Client: The target is Sigma-70 region 2 from Streptococcus, with this sequence: MSANRDDYYKKEYERIVNRFIWNISIYGSMSDCYDACYQEAVDEIEKLYEKAYGSEDITSGLRNWALNTIKRYYLMNKKKVSEWVS

The starting nanobody, numbered sequentially along its chain, is: QWQLVESGGGLVQAGGSLRLSCTASGFTSPPYQMGWYRQTAGNEREWVAAIDKNGITKYADSVKGRFTISRDNAKNTVYLQMNSLKPEDTAVYYCAAILFDRDERFSIDRYWGQGTPVTVSS

Predicted starting complex, target first:
Amino acid sequence: MSANRDDYYKKEYERIVNRFIWNISIYGSMSDCYDACYQEAVDEIEKLYEKAYGSEDITSGLRNWALNTIKRYYLMNKKKVSEWVS
Amino acid sequence: QWQLVESGGGLVQAGGSLRLSCTASGFTSPPYQMGWYRQTAGNEREWVAAIDKNGITKYADSVKGRFTISRDNAKNTVYLQMNSLKPEDTAVYYCAAILFDRDERFSIDRYWGQGTPVTVSS
Repeated sequence: MSANRDDYYKKEYERIVNRFIWNISIYGSMSDCYDACYQEAVDEIEKLYEKAYGSEDITSGLRNWALNTIKRYYLMNKKKVSEWVS
Repeated sequence: QWQLVESGGGLVQAGGSLRLSCTASGFTSPPYQMGWYRQTAGNEREWVAAIDKNGITKYADSVKGRFTISRDNAKNTVYLQMNSLKPEDTAVYYCAAILFDRDERFSIDRYWGQGTPVTVSS
């Protein structure tokens, strides 16, 4: 069956989410980059979904998971972007 | 309580090498990511390199091919091998540790070390 396709999309959505988390961890002190990183991740998720035309049964749940996950990280850490502990 | 202890800074001629190290201790959980930032007088800290707990690395464009970050998870220590040093690499280098709460809060908490000065003479 399409186990290899499921695995591919799962890994790709995970990669986009992890890259977002990674980027806001690095650039969190520069607030202008914070919003840009979020929008880039949203755009990448939507492009991957469009690329998966004909595979929506596999990818709609992954898309929803990915969008929700980056939204949770974005909202939780938005107010903390300028805070550093020394 | 928690500590980030940097070492390895100093004075070096252009073209030379230095190895920085940073040991994390006293954190309630091991930091998910560690990395290096640097700061010159009158400027904001700029990111240099980072490594996650799985060994995945990223570098600023200005240091790619010259700097290598590595990690010893057993010692909670990261290293920055700095080769082919240039005068523009002169800065105070700061270790950073990043902790994630992945389960309920989705929080990212970031911590600084004290800094270790690096001077590259021409």

Consultant: All the structures and outcomes here come from computation, and none from experiment.

Client: What happens with p.Ile51Val in CDR2 together with p.Ile98Val in CDR3?

Consultant: The pair is predicted to be neutral, so the starting design remains the parent sequence. Binder residue 51 only grazes target Trp22 in either form, and Val98 rests against target Ser25 as Ile98 does. Binder Ala50 loses contact with target Ile26, and binder Ile108 with target Ser25, at no evident net cost. Valine keeps isoleucine's branch near the backbone, which may explain the tolerance.

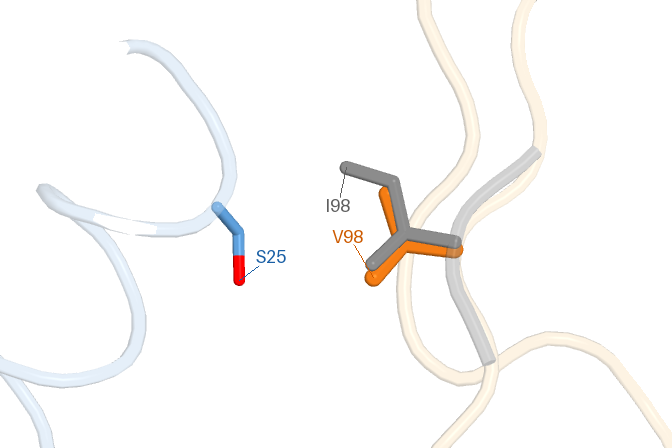
The p.Ile98Val site beside target Ser25, with the old side chain in gray, the new one in orange and the target residue in blue. Throughout, dashed lines are the polar contacts of just the one model drawn; the text goes by what most predictions agree on, which may be fewer bonds.

Client: How does p.Arg110Asp in CDR3 fare?

Consultant: It is predicted to be strongly deleterious and is not kept. Binder Arg110 hydrogen-bonds to the backbone of target Val81, lies against target Trp84 and pairs backbone to backbone with target Val85. With aspartate, the binder has no reliable placement. A short, negative side chain probably cannot replace arginine's reach and hydrogen-bond donors.

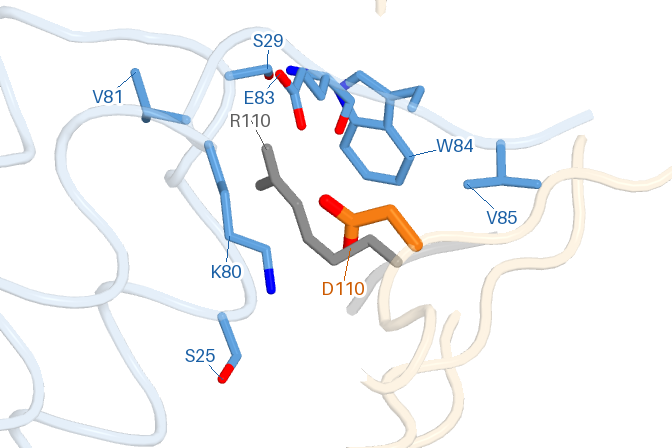
The p.Arg110Asp variant overlaid on the parent pose, near target Lys80, Val81, Glu83, Trp84 and Val85.

Client: And p.Phe100Leu, in the same loop?

Consultant: The modelled interaction gets much stronger, and this design becomes the parent sequence. Binder Phe100 touches target Ile21 and Ser25. Leucine keeps only the Ile21 contact, while binder Tyr32 now meets that residue too. My inference is that a smaller aliphatic group fits this hydrophobic spot better than a rigid ring and lets its neighbors settle.

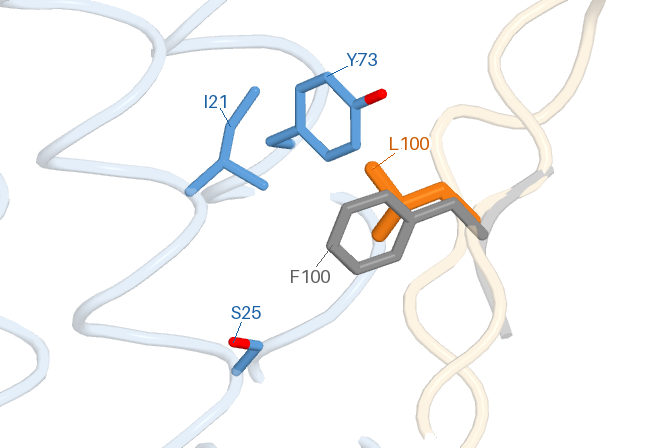
The p.Phe100Leu site with target Ile21, Ser25 and Tyr73.

Client: What does p.Gln33Ile do in CDR1?

Consultant: It is expected to help, and it joins Leu100 in the parent sequence. Binder Gln33 lies against target Trp22 and hydrogen-bonds to target Ser25. Isoleucine gives up that bond but touches both Trp22 and Ile26 of the target, so a nonpolar side chain seems to suit this greasy patch. Binder Asp52 also gains a hydrogen bond to target Trp22, while binder Ile98 reaches target Ile26 and binder Trp2 meets target Val85.

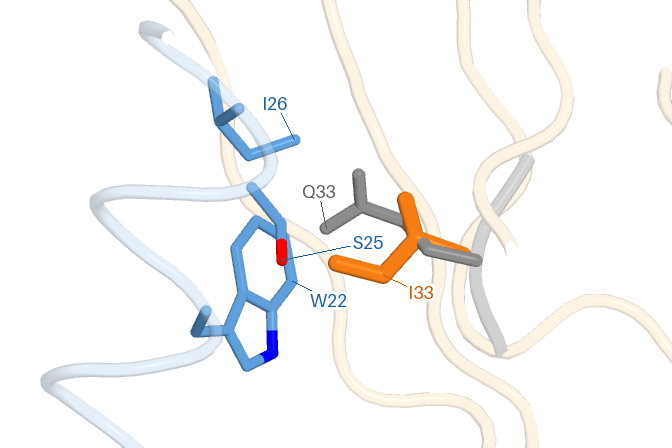
The p.Gln33Ile site with target Trp22, Ser25 and Ile26.

Client: What about p.Ile98Leu in CDR3?

Consultant: This is expected to hurt badly, so Ile98 stays. The isoleucine contacts target Ser25, Ile26 and Trp84, whereas leucine retains only Ser25. The binder shifts, and its Trp2 leaves target Val85. Leucine and isoleucine are the same size, and valine is tolerated here in the earlier pair, so branching close to the backbone is probably what matters.

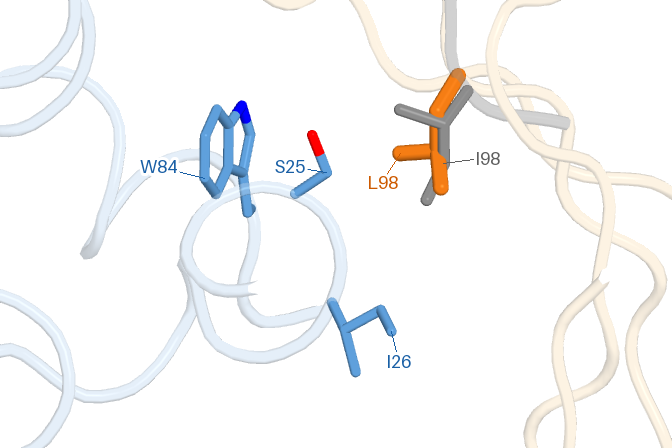
The p.Ile98Leu site with target Ser25, Ile26 and Trp84.

Client: How does the design with p.Phe106Asn in CDR3 compare?

Consultant: The modelled interaction is about the same, and the parent sequence keeps Phe106. Both side chains lie along target Arg72 and Tyr73, and the backbone hydrogen bond to target Asn77 persists. Asparagine adds a hydrogen bond to target Arg72, which may offset the loss of the ring's broad surface.

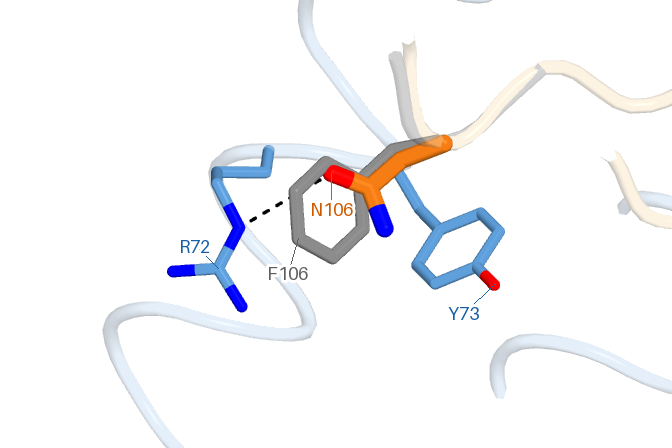
The p.Phe106Asn site with target Arg72 and Tyr73.

Client: And p.Ile56Leu in CDR2?

Consultant: The prediction is neutral, and the mutation is not carried forward. Binder Ile56 only brushes target Trp22, and leucine has no consistent partner, as might be expected at the rim of an interface. Elsewhere, binder Asp52 loses its hydrogen bond to target Trp22. Binder Arg110 trades a bond to the target backbone at Ile24 for one at Ile26 and stops leaning on target Ser25.

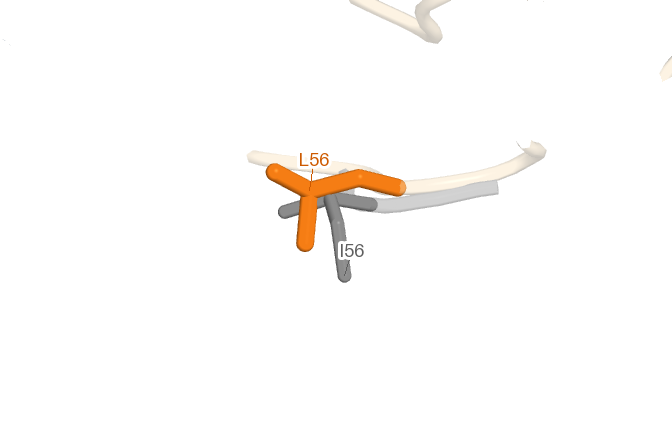
The p.Ile56Leu site, with no target residue near enough to draw.

Client: What comes of p.Ala50Phe, also in CDR2?

Consultant: The modelled interaction gets weaker, so Ala50 stays. Alanine touches target Trp22, and phenylalanine reaches target Ile26 as well. However, binder Ile33 loses target Ile26, binder Tyr32 loses target Ile21, and binder Trp2 loses target Val85. The bulky ring appears to win its own contact by displacing well-seated residues.

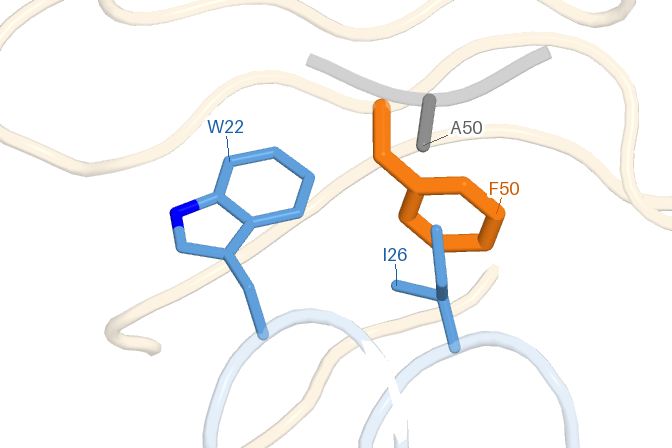
The p.Ala50Phe site with target Trp22 and Ile26.

Client: What about p.Ala96Leu, at the base of CDR3?

Consultant: It is predicted to be neutral, leaving the parent sequence unchanged. Binder Ala96 touches target Trp84, while leucine makes no lasting contact. Binder Ala50 picks up target Ile26 as binder Ile98 loses it, and binder Trp2 and Arg110 no longer rest against target Val85 and Ser25, respectively. The contacts do not explain why these losses cost so little.

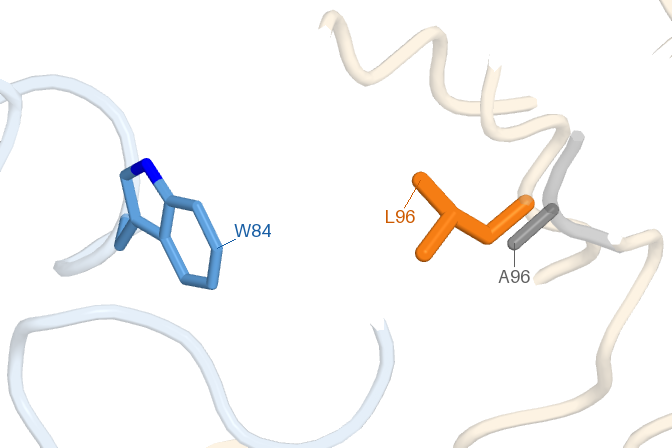
The p.Ala96Leu site with target Trp84.

Client: How does p.Ile108Phe in CDR3 turn out?

Consultant: A strongly deleterious effect is predicted, and the mutation is dropped. Binder Ile108 nestles among target Ile24, Ser25, Tyr73 and Asn77, bridging two helical stretches, while its backbone hydrogen-bonds to target Asn77 and Lys80. The phenylalanine design cannot be positioned with confidence. A wide, flat ring is probably the wrong shape for this recess.

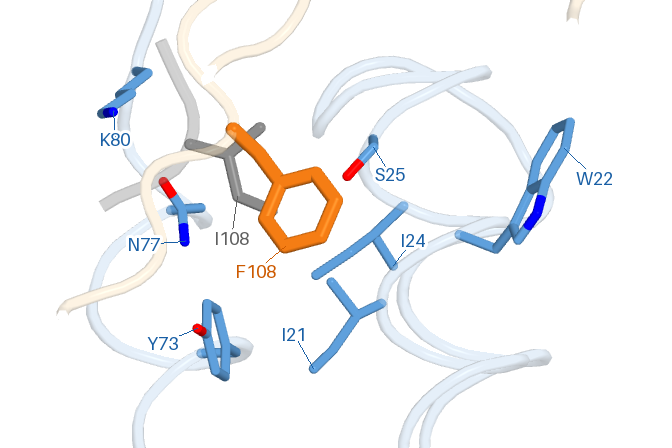
The p.Ile108Phe variant overlaid on the parent pose, near target Ile24, Ser25, Tyr73, Asn77 and Lys80.

Client: Suppose p.Ile33Leu in CDR1 is combined with p.Tyr111Pro in CDR3?

Consultant: Together they are expected to hurt severely, and neither is kept. In the parent sequence, Ile33 contacts target Trp22 and Ile26, and Tyr111 contacts target Val85. The variant has no dependable bound arrangement. Proline might distort the stretch where binder Arg110 and Trp112 pair with the backbone of target Val85, or leucine might fit poorly, but this design cannot separate the two effects.

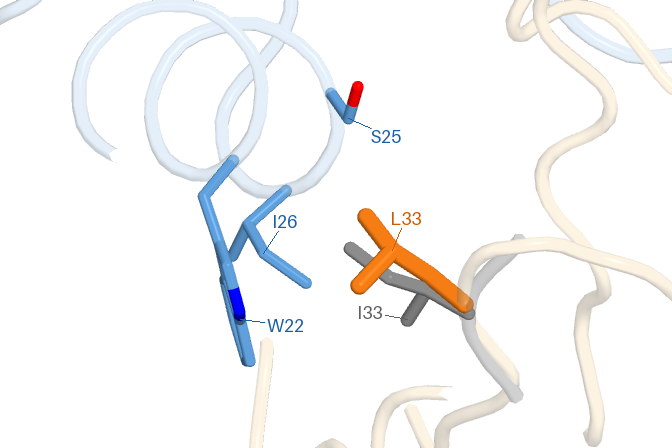
The p.Ile33Leu mutation overlaid on the parent pose, with target Trp22, Ser25 and Ile26.

Client: And p.Ile56Leu in CDR2 with p.Ile108Gln in CDR3?

Consultant: The modelled interaction gets far weaker, so the parent sequence stands. The binder's placement becomes too uncertain to describe new contacts. Since p.Ile56Leu alone is neutral in the same background, p.Ile108Gln is the likely cause. It would put a polar amide where isoleucine offers a hydrocarbon surface to target Ile24 and Tyr73.

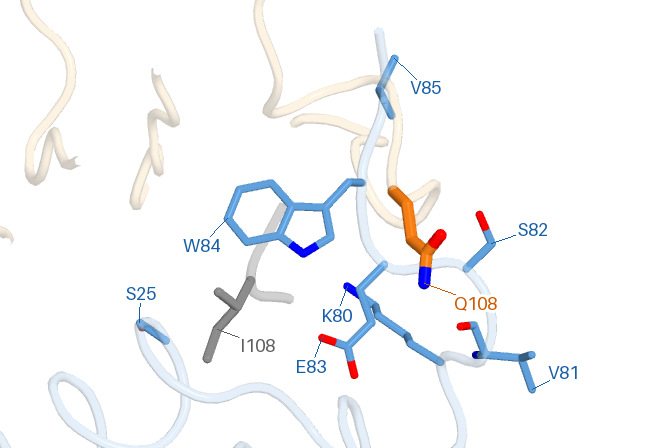
The p.Ile108Gln mutation overlaid on the parent pose, with target Ser25 and Lys80 through Val85.

Client: What is the effect of p.Arg110Glu in CDR3?

Consultant: It is predicted to be highly deleterious, and Arg110 stays. In this parent sequence, the arginine hydrogen-bonds to the target backbone at Ile24 and Ser25, forms a salt bridge with target Glu83, and still engages target Trp84 and Val85. Glutamate yields no trustworthy complex. Both acidic replacements fare poorly, so extra length is no remedy. Lost hydrogen-bond donors and repulsion from target Glu83 are plausible reasons.

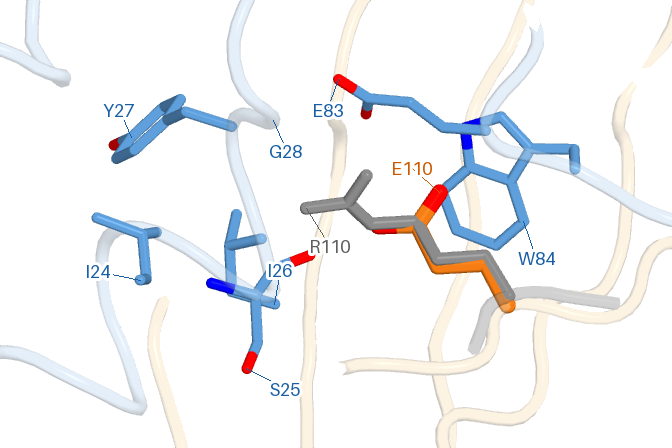
The p.Arg110Glu variant overlaid on the parent pose, near target Ile24, Ser25, Glu83 and Trp84.

Client: How about p.Ser107Gly, in the same loop?

Consultant: It is expected to make little difference and is not adopted. Binder Ser107 hydrogen-bonds to target Lys80, whereas glycine only skims target Tyr73, Met76 and Asn77. That bond seems to be worth little, perhaps because water can satisfy the same polar groups.

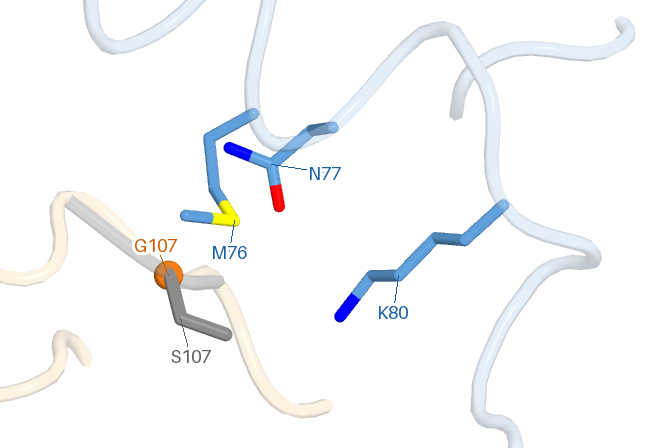
The p.Ser107Gly site with target Met76, Asn77 and Lys80.

Client: What happens when CDR3 carries both p.Leu100Ile and p.Arg105Asp?

Consultant: The combination is predicted to be beneficial, and both mutations enter the parent sequence. Binder Ile100 keeps leucine's contact with target Ile21 and adds target Tyr73, while binder residue 105 hardly meets target Met76 before or after. The backbone of binder Asp101 gains a hydrogen bond to target Tyr73, and binder Trp112 reaches target Ser86. In exchange, binder Tyr32 loses target Ile21, and binder Ile33 and Ile98 lose target Ile26. A closer fit at 100 or the charge reversal at 105 could be responsible, and neither can be credited alone.

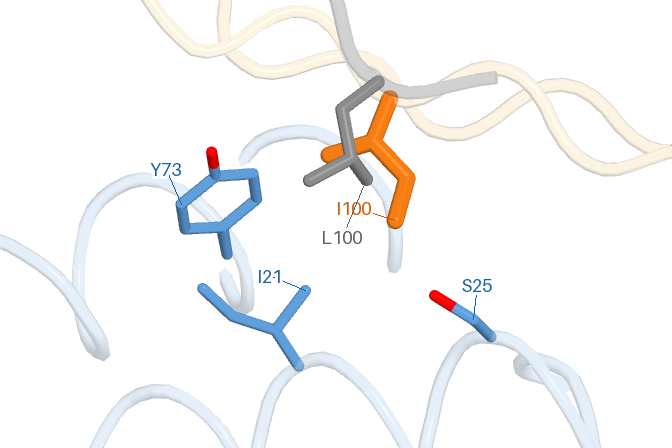
The p.Leu100Ile site with target Ile21, Ser25 and Tyr73.

Client: And p.Arg102Tyr, also in CDR3?

Consultant: That one is expected to hurt, so Arg102 remains. The arginine makes only glancing contact with target Asn18, Ile21 and Tyr73, and tyrosine with Tyr73 alone. Binder Ile100 also loses target Ile21, and binder Ala96 loses target Trp84. The cost may therefore be indirect, arising from how the loop sits.

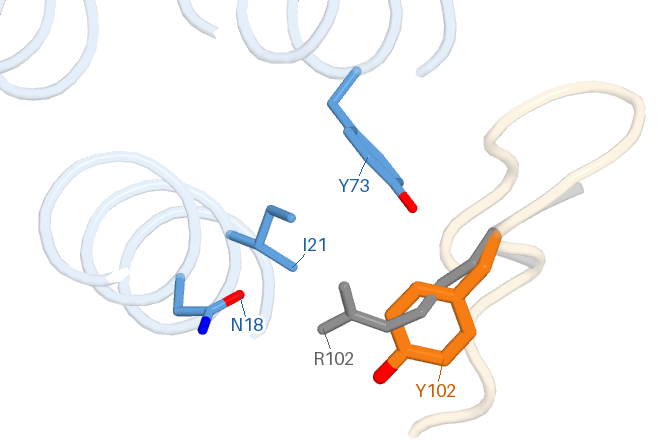
The p.Arg102Tyr site with target Asn18, Ile21 and Tyr73.

Client: What does p.Asp52Val do in CDR2?

Consultant: The modelled interaction is essentially unchanged, and Asp52 stays. Aspartate lies against target Trp22, which valine scarcely reaches. Binder Trp47 gains contact with that ring, possibly compensating, while binder Trp2 loses target Val85 and Ser86 and binder Ala96 loses target Trp84. Being more hydrophobic is apparently not enough to improve a neighbor of target Trp22.

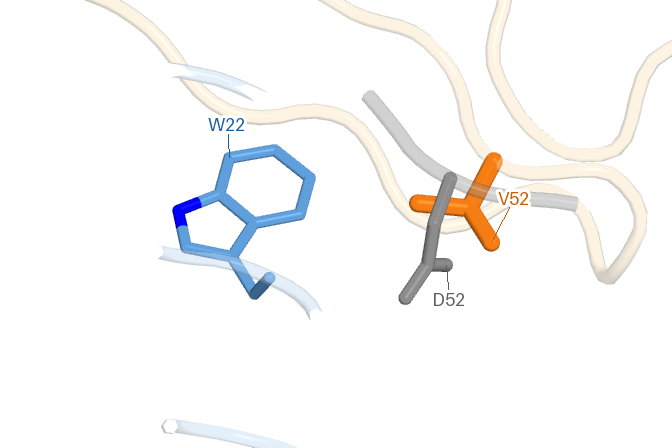
The p.Asp52Val site with target Trp22.

Client: How does p.Ile108Tyr in CDR3 fare?

Consultant: It is predicted to be deleterious, and Ile108 is retained. Tyrosine preserves the backbone bonds to target Asn77 and Lys80 and adds hydrogen bonds to the target backbone at Ile24 and Ser29, but it leans on target Lys80 in place of Tyr73. Binder Ile98 regains target Ile26. However, binder Ala96 and Arg110 lose target Trp84, and Arg110 loses its backbone pairing with target Val85. The hydroxyl may make tyrosine less damaging than phenylalanine, yet the ring still seems to disturb its neighbors.

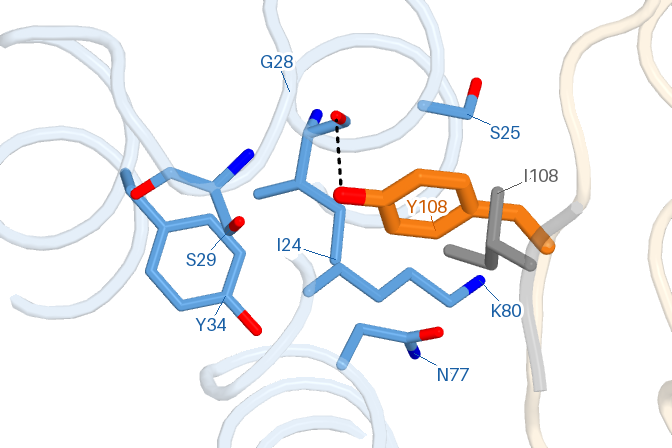
The p.Ile108Tyr site with target Ile24, Ser25, Ser29, Asn77 and Lys80.

Client: Which design comes out best overall?

Consultant: The one carrying p.Gln33Ile, p.Phe100Ile and p.Arg105Asp relative to the start. Its modelled interaction is much stronger than the starting design's, and its interface is predicted with confidence. Its sequence is: QWQLVESGGGLVQAGGSLRLSCTASGFTSPPYIMGWYRQTAGNEREWVAAIDKNGITKYADSVKGRFTISRDNAKNTVYLQMNSLKPEDTAVYYCAAILIDRDEDFSIDRYWGQGTPVTVSS

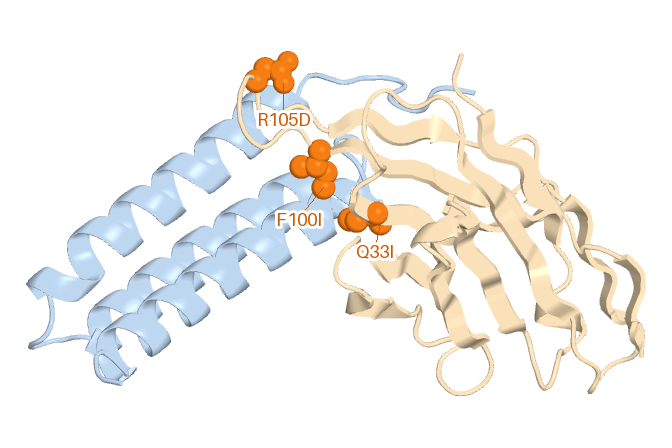
The whole final complex, with the target in pale blue, the binder in pale orange and the side chains that differ from the start as orange spheres.

Client: So what does this target want from a binder?

Consultant: The predictions favor compact aliphatic side chains against its helices. That means isoleucine at binder position 108, between target Ile24 and Tyr73, and isoleucine or leucine at 100, beside target Ile21. They also favor isoleucine at 33 and a small residue at 50, both against target Trp22, and isoleucine or perhaps valine at 98, against target Ser25.

Along the target's C-terminal loop, the favored design keeps binder Arg110 against target Trp84, with the backbones of binder Arg110 and Trp112 paired to target Val85 and binder Asp109 forming a salt bridge with target Lys80. The binder's framework residues Tyr37 and Trp47 engage target Ile26, although no mutation probes their importance.

Binder positions 52, 56, 96, 106 and 107 tolerate the replacements tried, without gain. The predictions argue against acidic residues at 110, aromatic rings or glutamine at 108, leucine at 98, phenylalanine at 50 or 100, tyrosine at 102, and Leu33 combined with Pro111. A side chain that fits without dislodging its neighbors appears to do better here than a larger one that adds contacts of its own.